# A nanobody meets a sugar transporter subunit

Our starting design is a 116-residue nanobody that sits against the helices of a PTS lactose/cellobiose transporter subunit IIA from Erysipelotrichaceae. Nothing here has been assayed: the structures and every effect on binding are computed.

The target: MNKEECQLIACSVIANAGSAYDCFISAVKEADKGAFEAAENLMKNGDEYLLNAHRAQTDLLNAEMRGEEIPIGILMVHAQDHFMHAMTYKQSAADLIRLYKKMEGVKE

The starting nanobody: QVQLQESGGGLVQPGGSLRLSCAASGDIPSDLIVGWYRQSPGKQRELVATIAGNGATYHVYSVKGRFTISRENAKNAWYLQMNSLKPEDTGVYYCHAVSLSRKSSWGQGTQVTVSS

A model of the two together, with the target as the first chain:
Amino acid sequence: MNKEECQLIACSVIANAGSAYDCFISAVKEADKGAFEAAENLMKNGDEYLLNAHRAQTDLLNAEMRGEEIPIGILMVHAQDHFMHAMTYKQSAADLIRLYKKMEGVKE
Amino acid sequence: QVQLQESGGGLVQPGGSLRLSCAASGDIPSDLIVGWYRQSPGKQRELVATIAGNGATYHVYSVKGRFTISRENAKNAWYLQMNSLKPEDTGVYYCHAVSLSRKSSWGQGTQVTVSS
């Protein structure tokens, strides 16, 4: 795998992770308004973006396990940071949505 | 195998706009990741923007807000809309495509010149 091929894959991870994060942020905002169906749909959309980012990473791991040289630069490290950030926030977003649901259910 | 052909380059004044096109032919994978690269005189070819097969995009900092990568509904073409062009944007612009199976292709390049 050459440098430019690795760059495109890394940027695909960044792009998908960013889109996932935006979905999760928006989901929490909708849950804050009591729009829980919209929040759940946004969480599902975010999950699809994360799945695409994960598939790209898995492809790189499989290539390395087959003995390919994978040029690792700062862009790939940055891509992993974006991916882990989105994965972590997904868990926090799910917890916040659960909390908002409890707050609405307690007051009903 | 994917074959790529760029078009839309030219001479433009600072502050102007251009739209680059990348036309694909041949056997086009659905998971294709497409990027625009540019090569300025005396420099290495650098990434400008990327669009994943599902439409997710990434733009490098120096072009964010000025350039937009996109995909046409026909799904055989990708675009780079370049606004607020600066002299430092001058270079040869290349379309590059890669699939998760690692088959990759480059276009021939199109010249963009931003000159006062």

We number each chain sequentially, without an antibody scheme. All three CDR loops and several framework residues lie along the target's first helix. At one end, framework Tyr37, Arg45 and Trp106 gather around target Glu4. In the middle, binder Ile33, Thr50, His96 and Val98 surround target Leu8. Farther along, CDR2 reaches target Ala15 and Asn16.

We compare each candidate with the current lead, which for now is this design. Mutations are always in the binder.

## Pro29 to Ser, Val98 to Trp, Leu100 to Val, Arg102 to Glu

Pro29 has no steady contact. In CDR3, Val98 rests on target Glu5 and Leu8, Leu100 rests on target Ala56 and Asp59, and Arg102 forms a salt bridge with target Glu68.

If we introduce these four mutations, the prediction is looser binding. Ser29 stays clear, Trp98 meets target Met1, Glu5 and Ile9, and Val100 keeps only Asp59. Glu102 loses the salt bridge, a plausible cost, though we cannot yet separate the changes.

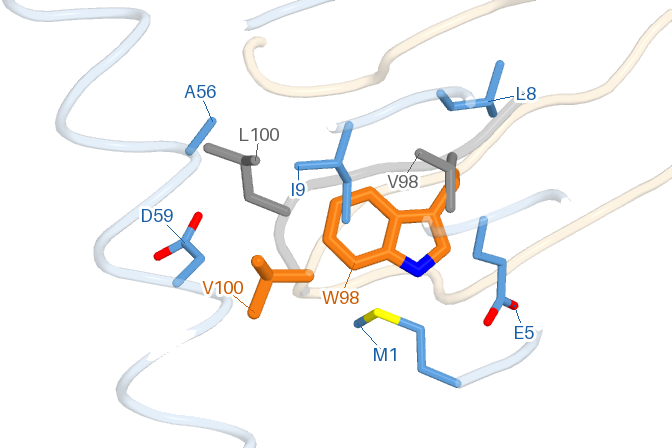
Val98 to Trp and Leu100 to Val near target Glu5, Leu8, Ile9 and Asp59, with old side chains gray, new ones orange and target residues blue. Dashes in these pictures mark polar contacts in a single prediction; some don't hold up in repeat predictions, and the text doesn't count them.

## Asn54 to Val, Leu100 to Tyr, Arg102 to Leu

Asn54, in CDR2, hydrogen-bonds to target Asn16. Leu100 touches target Ala56 and Asp59, and Arg102 pairs with Glu68.

With these mutations, binding is expected to be much poorer. Val54 moves to target Tyr49 and Asn52, Tyr100 to Arg55 and Ala56, and Leu102 to Met1. The hydrogen bond and salt bridge disappear, as does binder Tyr37's bond to target Gln7. The new packing apparently cannot compensate.

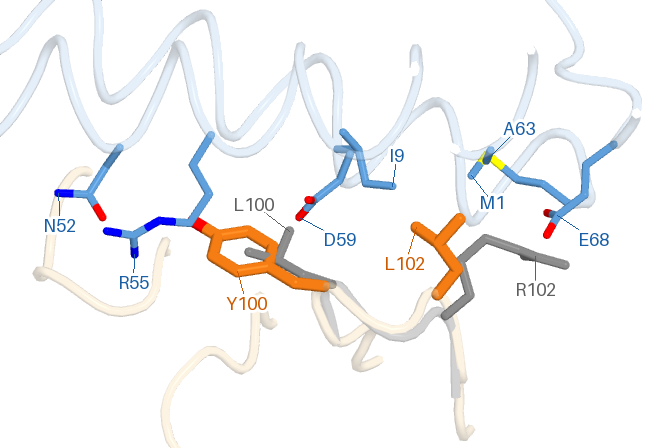
Leu100 to Tyr and Arg102 to Leu, with target Met1, Arg55, Asp59 and Glu68.

## Thr50 to Ile

Thr50, in CDR2, sits against target Leu8 and Cys11.

The predicted effect of isoleucine on binding is essentially null, so we keep the current lead. Ile50 adds target Ser12, while binder Arg45 loses its salt bridge to Glu4. A slightly larger branched side chain seems to fit without paying off.

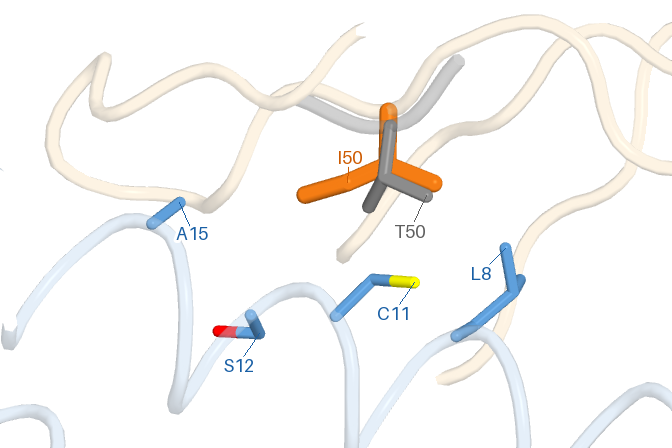
Thr50 to Ile beside target Leu8, Cys11 and Ser12.

## Ile33 to Thr

Ile33, in CDR1, covers target Leu8, Ile9 and Ser12.

The threonine candidate is predicted to bind far less avidly than the current lead. Thr33 reaches only Leu8. With its present neighbors, this position probably depends on that wider coverage of the helix.

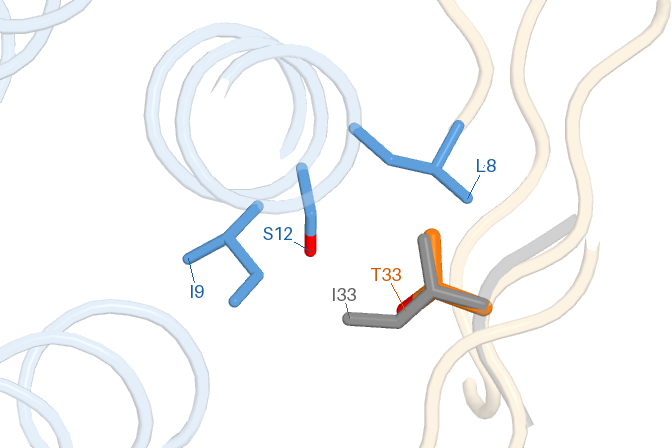
Ile33 to Thr beside target Leu8, Ile9 and Ser12.

## Thr50 to Tyr

We return to Thr50 and its contacts with target Leu8 and Cys11.

If we introduce tyrosine, we expect much looser binding. The nanobody no longer settles into a reliable position. Since isoleucine is tolerated, the likely trouble is an aromatic ring too large for the space.

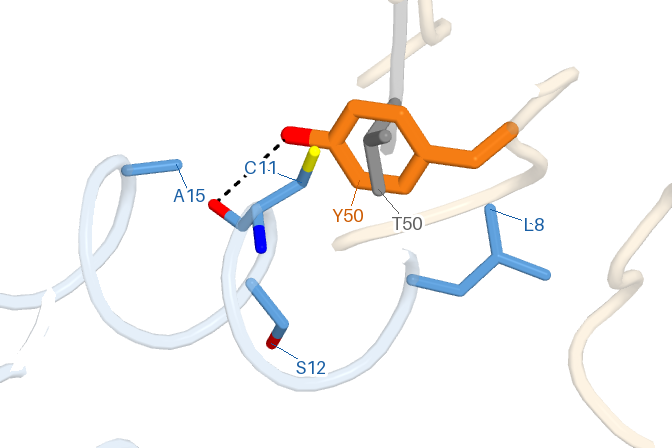
Thr50 to Tyr near target Leu8, Cys11, Ser12 and Ala15.

## Arg102 to Glu

Now we change Arg102, the partner of target Glu68, by itself.

With glutamate there, binding is predicted to be poorer. Glu102 finds no lasting contact. Reversing the charge removes the salt bridge and may repel Glu68, which could also explain some of the first candidate's loss.

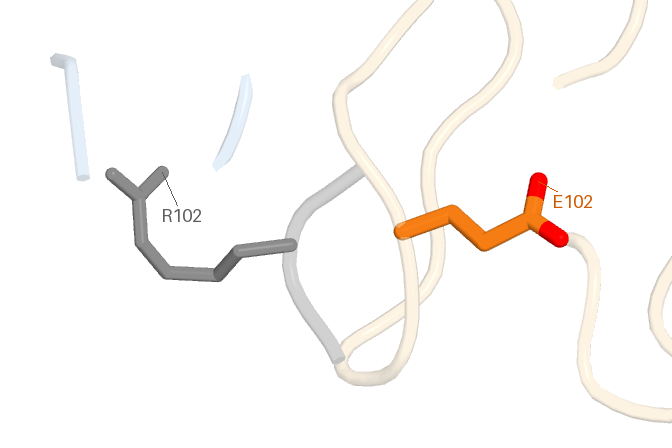
Arg102 to Glu, with the old binder laid onto the new pose and no target residue near enough to draw.

## Ile33 to Leu, Asn54 to Gln, Thr57 to Trp, Leu100 to Lys

Ile33 covers target Leu8, Ile9 and Ser12, and Asn54 bonds to Asn16. Thr57 grazes target Ala15, while Leu100 meets target Ala56 and Asp59.

The computed effect on binding is strongly unfavorable. The placement becomes too uncertain to read contacts from, so we cannot blame any one mutation.

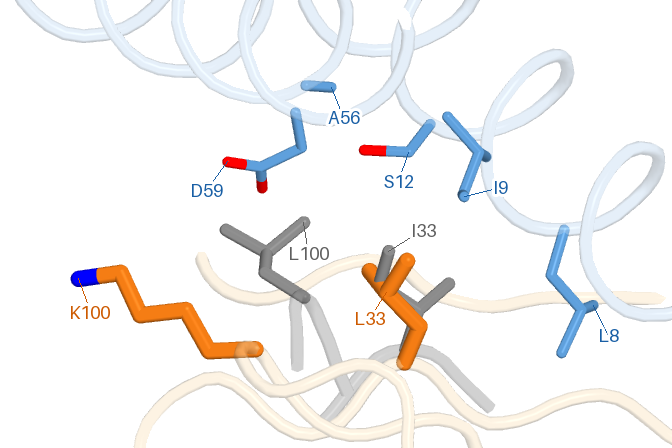
Ile33 to Leu and Leu100 to Lys, with target Leu8, Ile9, Ser12, Ala56 and Asp59.

## Asn54 to Leu

This time the only change is at Asn54, with its hydrogen bond to target Asn16.

The leucine candidate is predicted to bind more avidly, and it becomes the current lead. Leu54 gives up the bond and lies against target Glu48, Tyr49 and Asn52, on another helix. Binder Ala56 also gains Tyr49 and Val98 gains Ile9, though Leu100 leaves Asp59.

Covering that patch is probably worth more than the hydrogen bond. Valine reached part of it earlier, but it is shorter and came with two other mutations.

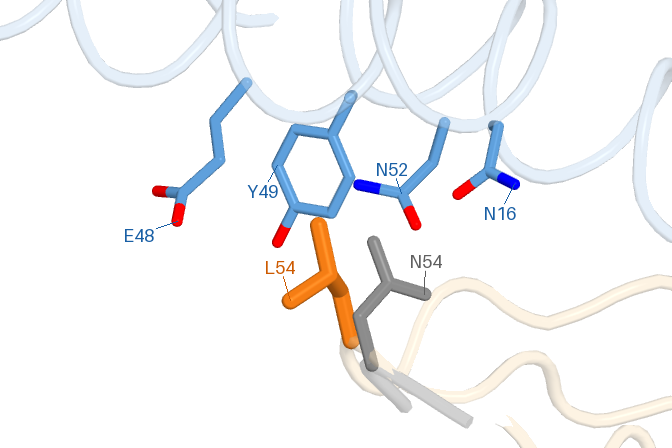
Asn54 to Leu among target Asn16, Glu48, Tyr49 and Asn52.

## Gly35 to Lys, Thr50 to Ser, Val98 to Arg, Ser104 to Gly

Gly35 just brushes target Leu8. Thr50 now touches Leu8, Cys11 and Ser12, Val98 touches Glu5, Leu8 and Ile9, and Ser104 hydrogen-bonds to Glu5.

If we introduce all four, the prediction is much looser binding, with no dependable arrangement of the two chains. Two long, charged side chains beside nonpolar Leu8 are plausible suspects, but neither is tested alone.

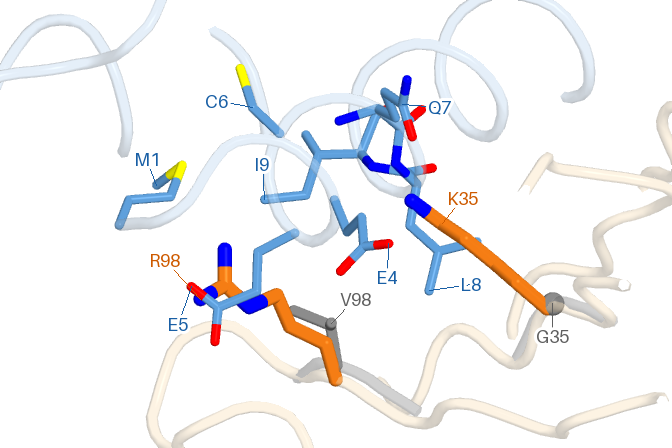
Val98 to Arg and Gly35 to Lys, laid onto the earlier design's pose near target Glu5, Leu8 and Ile9.

## Ala52 to Thr, Tyr58 to Trp, Leu100 to Lys

In CDR2, Ala52 skims target Ser12 and Asn16, and Tyr58 lies on Cys11 and Ile14. Leu100 touches target Ala56.

With these mutations, binding is expected to be better, and we carry all three forward. Thr52 presses against Ser12 and Asn16 and hydrogen-bonds to the latter. Trp58 keeps the tyrosine's partners, while Lys100 only grazes Asp59. Binder Ile33 and Val98 both lose Ile9. A snugger CDR2 may explain the gain, but for now the credit is shared.

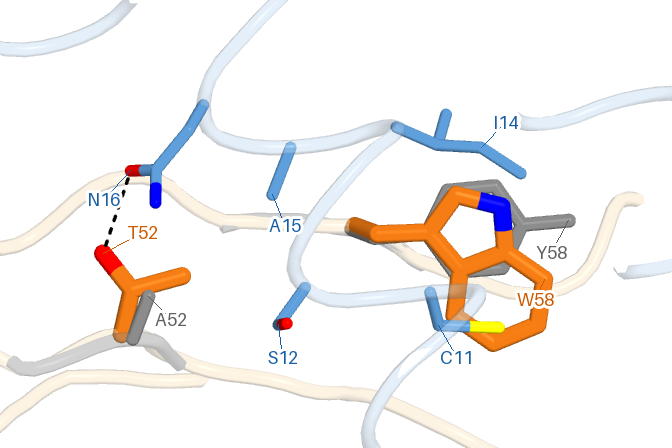
Tyr58 to Trp and Ala52 to Thr along target Cys11, Ser12, Ile14 and Asn16.

## Gly35 to Leu, Thr50 to Phe, Trp58 to Ile, His96 to Lys

Gly35, Thr50 and His96 all border target Leu8. Thr50 also meets Cys11 and Ser12, His96 meets Glu5, and Trp58 covers Cys11 and Ile14.

The predicted effect on binding is heavily unfavorable, and no trustworthy pose emerges. Phe50 may crowd the helix as tyrosine seemed to, although the other mutations could contribute.

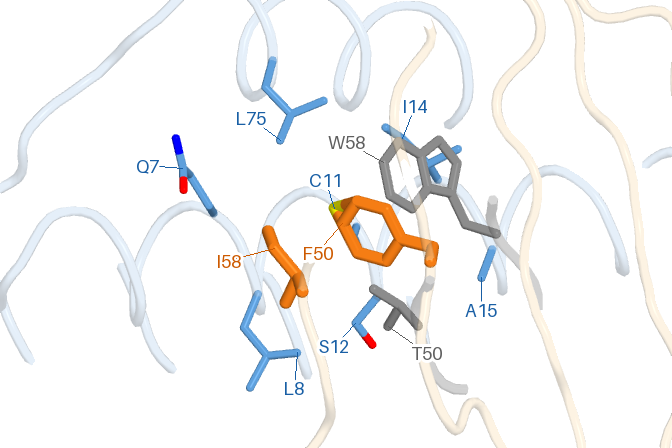
Thr50 to Phe and Trp58 to Ile near target Leu8, Cys11, Ser12 and Ile14.

## Ile33 to Asn, Gly53 to Ser, Val98 to Leu, Ser104 to Gly

Ile33 now touches target Leu8 and Ser12, and Val98 only Leu8. Gly53 has no regular partner, and Ser104 bonds to target Glu5.

This candidate is expected to bind more avidly, and it takes over as the current lead. Leu98 spans Glu5, Leu8 and Ile9. Asn33 keeps just Ser12, Ser53 brushes target Asn52, and Gly104 lets go of Glu5. Elsewhere, binder Gln44 gains a hydrogen bond to target Lys3, and Arg102 gains Ile9.

Why is a polar residue acceptable at 33, when threonine was so costly? Perhaps the longer Leu98 now supplies the nonpolar coverage, though this combined change cannot establish that.

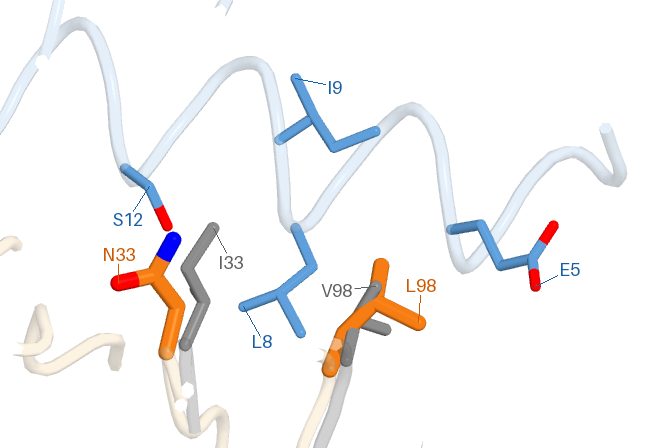
Val98 to Leu and Ile33 to Asn against target Glu5, Leu8, Ile9 and Ser12.

## Leu98 to Pro

Leu98 lies across target Glu5, Leu8 and Ile9.

If we introduce proline, we expect looser binding. Pro98 retains only Leu8, binder His96 loses Leu8, and Thr50 loses both Leu8 and Ser12. Proline's short reach and constrained backbone probably disturb the surrounding fit.

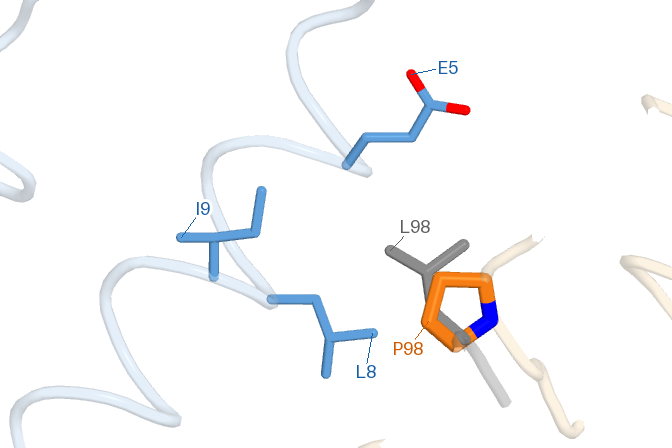
Leu98 to Pro beside target Glu5, Leu8 and Ile9.

## Gly35 to Ile, Thr57 to Tyr, Arg102 to Lys

Gly35 and Thr57 lightly touch target Leu8 and Ala15, respectively. Arg102 rests on Met1 and Ile9 and pairs with Glu68.

With these mutations, binding is predicted to be far poorer, and the docking becomes uncertain. Lysine preserves the charge, so added bulk at 35 or 57 is a reasonable suspicion, though arginine's shape may matter too.

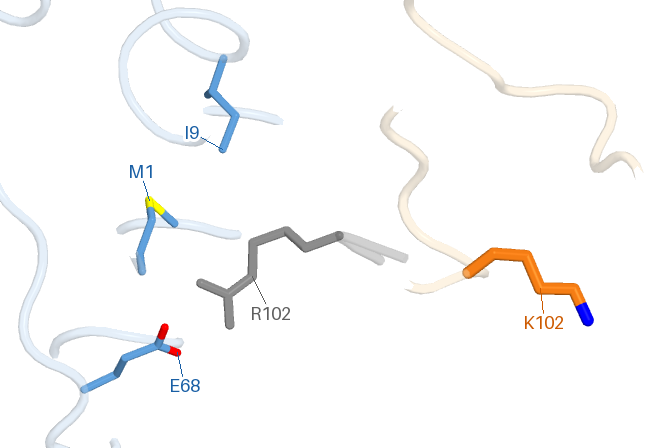
Arg102 to Lys, laid onto the earlier design's pose with target Met1, Ile9 and Glu68.

## Asn33 to Leu, Thr50 to Asn, Ala56 to Val

Asn33 touches target Ser12, and Thr50 touches Leu8, Cys11 and Ser12. Binder Ala56 nestles among target Ala15, Asn16 and Tyr49.

The modelled effect on binding is sharply unfavorable. Valine could crowd that nook, and asparagine may suit Leu8 poorly, but without a credible pose the cause stays open.

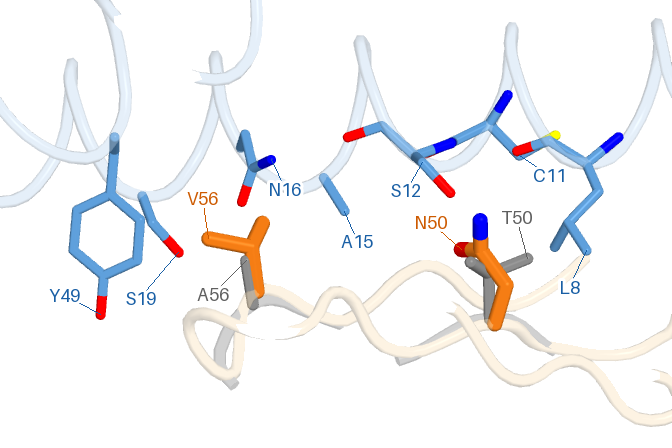
Ala56 to Val and Thr50 to Asn, laid onto the earlier design's pose near target Leu8, Cys11, Ala15 and Tyr49.

## Thr52 to Ala

Thr52 sits against target Ser12 and hydrogen-bonds to Asn16.

The alanine candidate is predicted to bind less avidly than the current lead. Ala52 scarcely reaches either residue and makes no hydrogen bond. This reversal isolates a contribution from threonine, probably through both its hydroxyl and its extra volume.

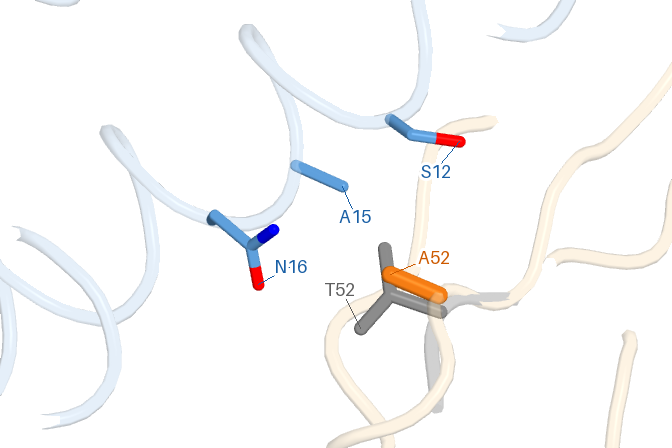
Thr52 to Ala beside target Ser12, Ala15 and Asn16.

## What this target wants

The best design is the current lead, carrying Asn33, Thr52, Ser53, Leu54, Trp58, Leu98, Lys100 and Gly104. It is predicted to bind far better than the start, with a confidently modelled interface.

Its sequence: QVQLQESGGGLVQPGGSLRLSCAASGDIPSDLNVGWYRQSPGKQRELVATITSLGATWHVYSVKGRFTISRENAKNAWYLQMNSLKPEDTGVYYCHALSKSRKGSWGQGTQVTVSS

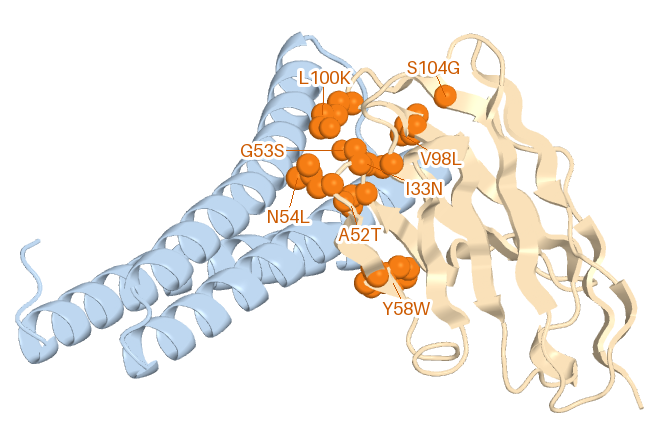
The final complex, with the target pale blue, the binder pale orange and side chains that differ from the start as orange spheres.

The predictions favor close, moderately sized packing around target Leu8: leucine at binder position 98, and threonine or isoleucine at 50. In CDR2 they favor threonine at 52 for target Asn16, and leucine at 54 for the patch around Tyr49. They also favor keeping Arg102 opposite target Glu68.

Binder Trp58 covers target Cys11, Ile14 and Ala15, though its advantage over tyrosine is never isolated. Framework Tyr37, Arg45 and Trp106 hold target Glu4 and are never varied. Position 33 seems to depend on its neighbors.

The predictions argue against an aromatic ring at 50, proline at 98, a negative charge at 102, and threonine at 33 in the starting context. Enlarging Gly35, Ala56 or Thr57 also looks risky, although that evidence comes only from combined mutations.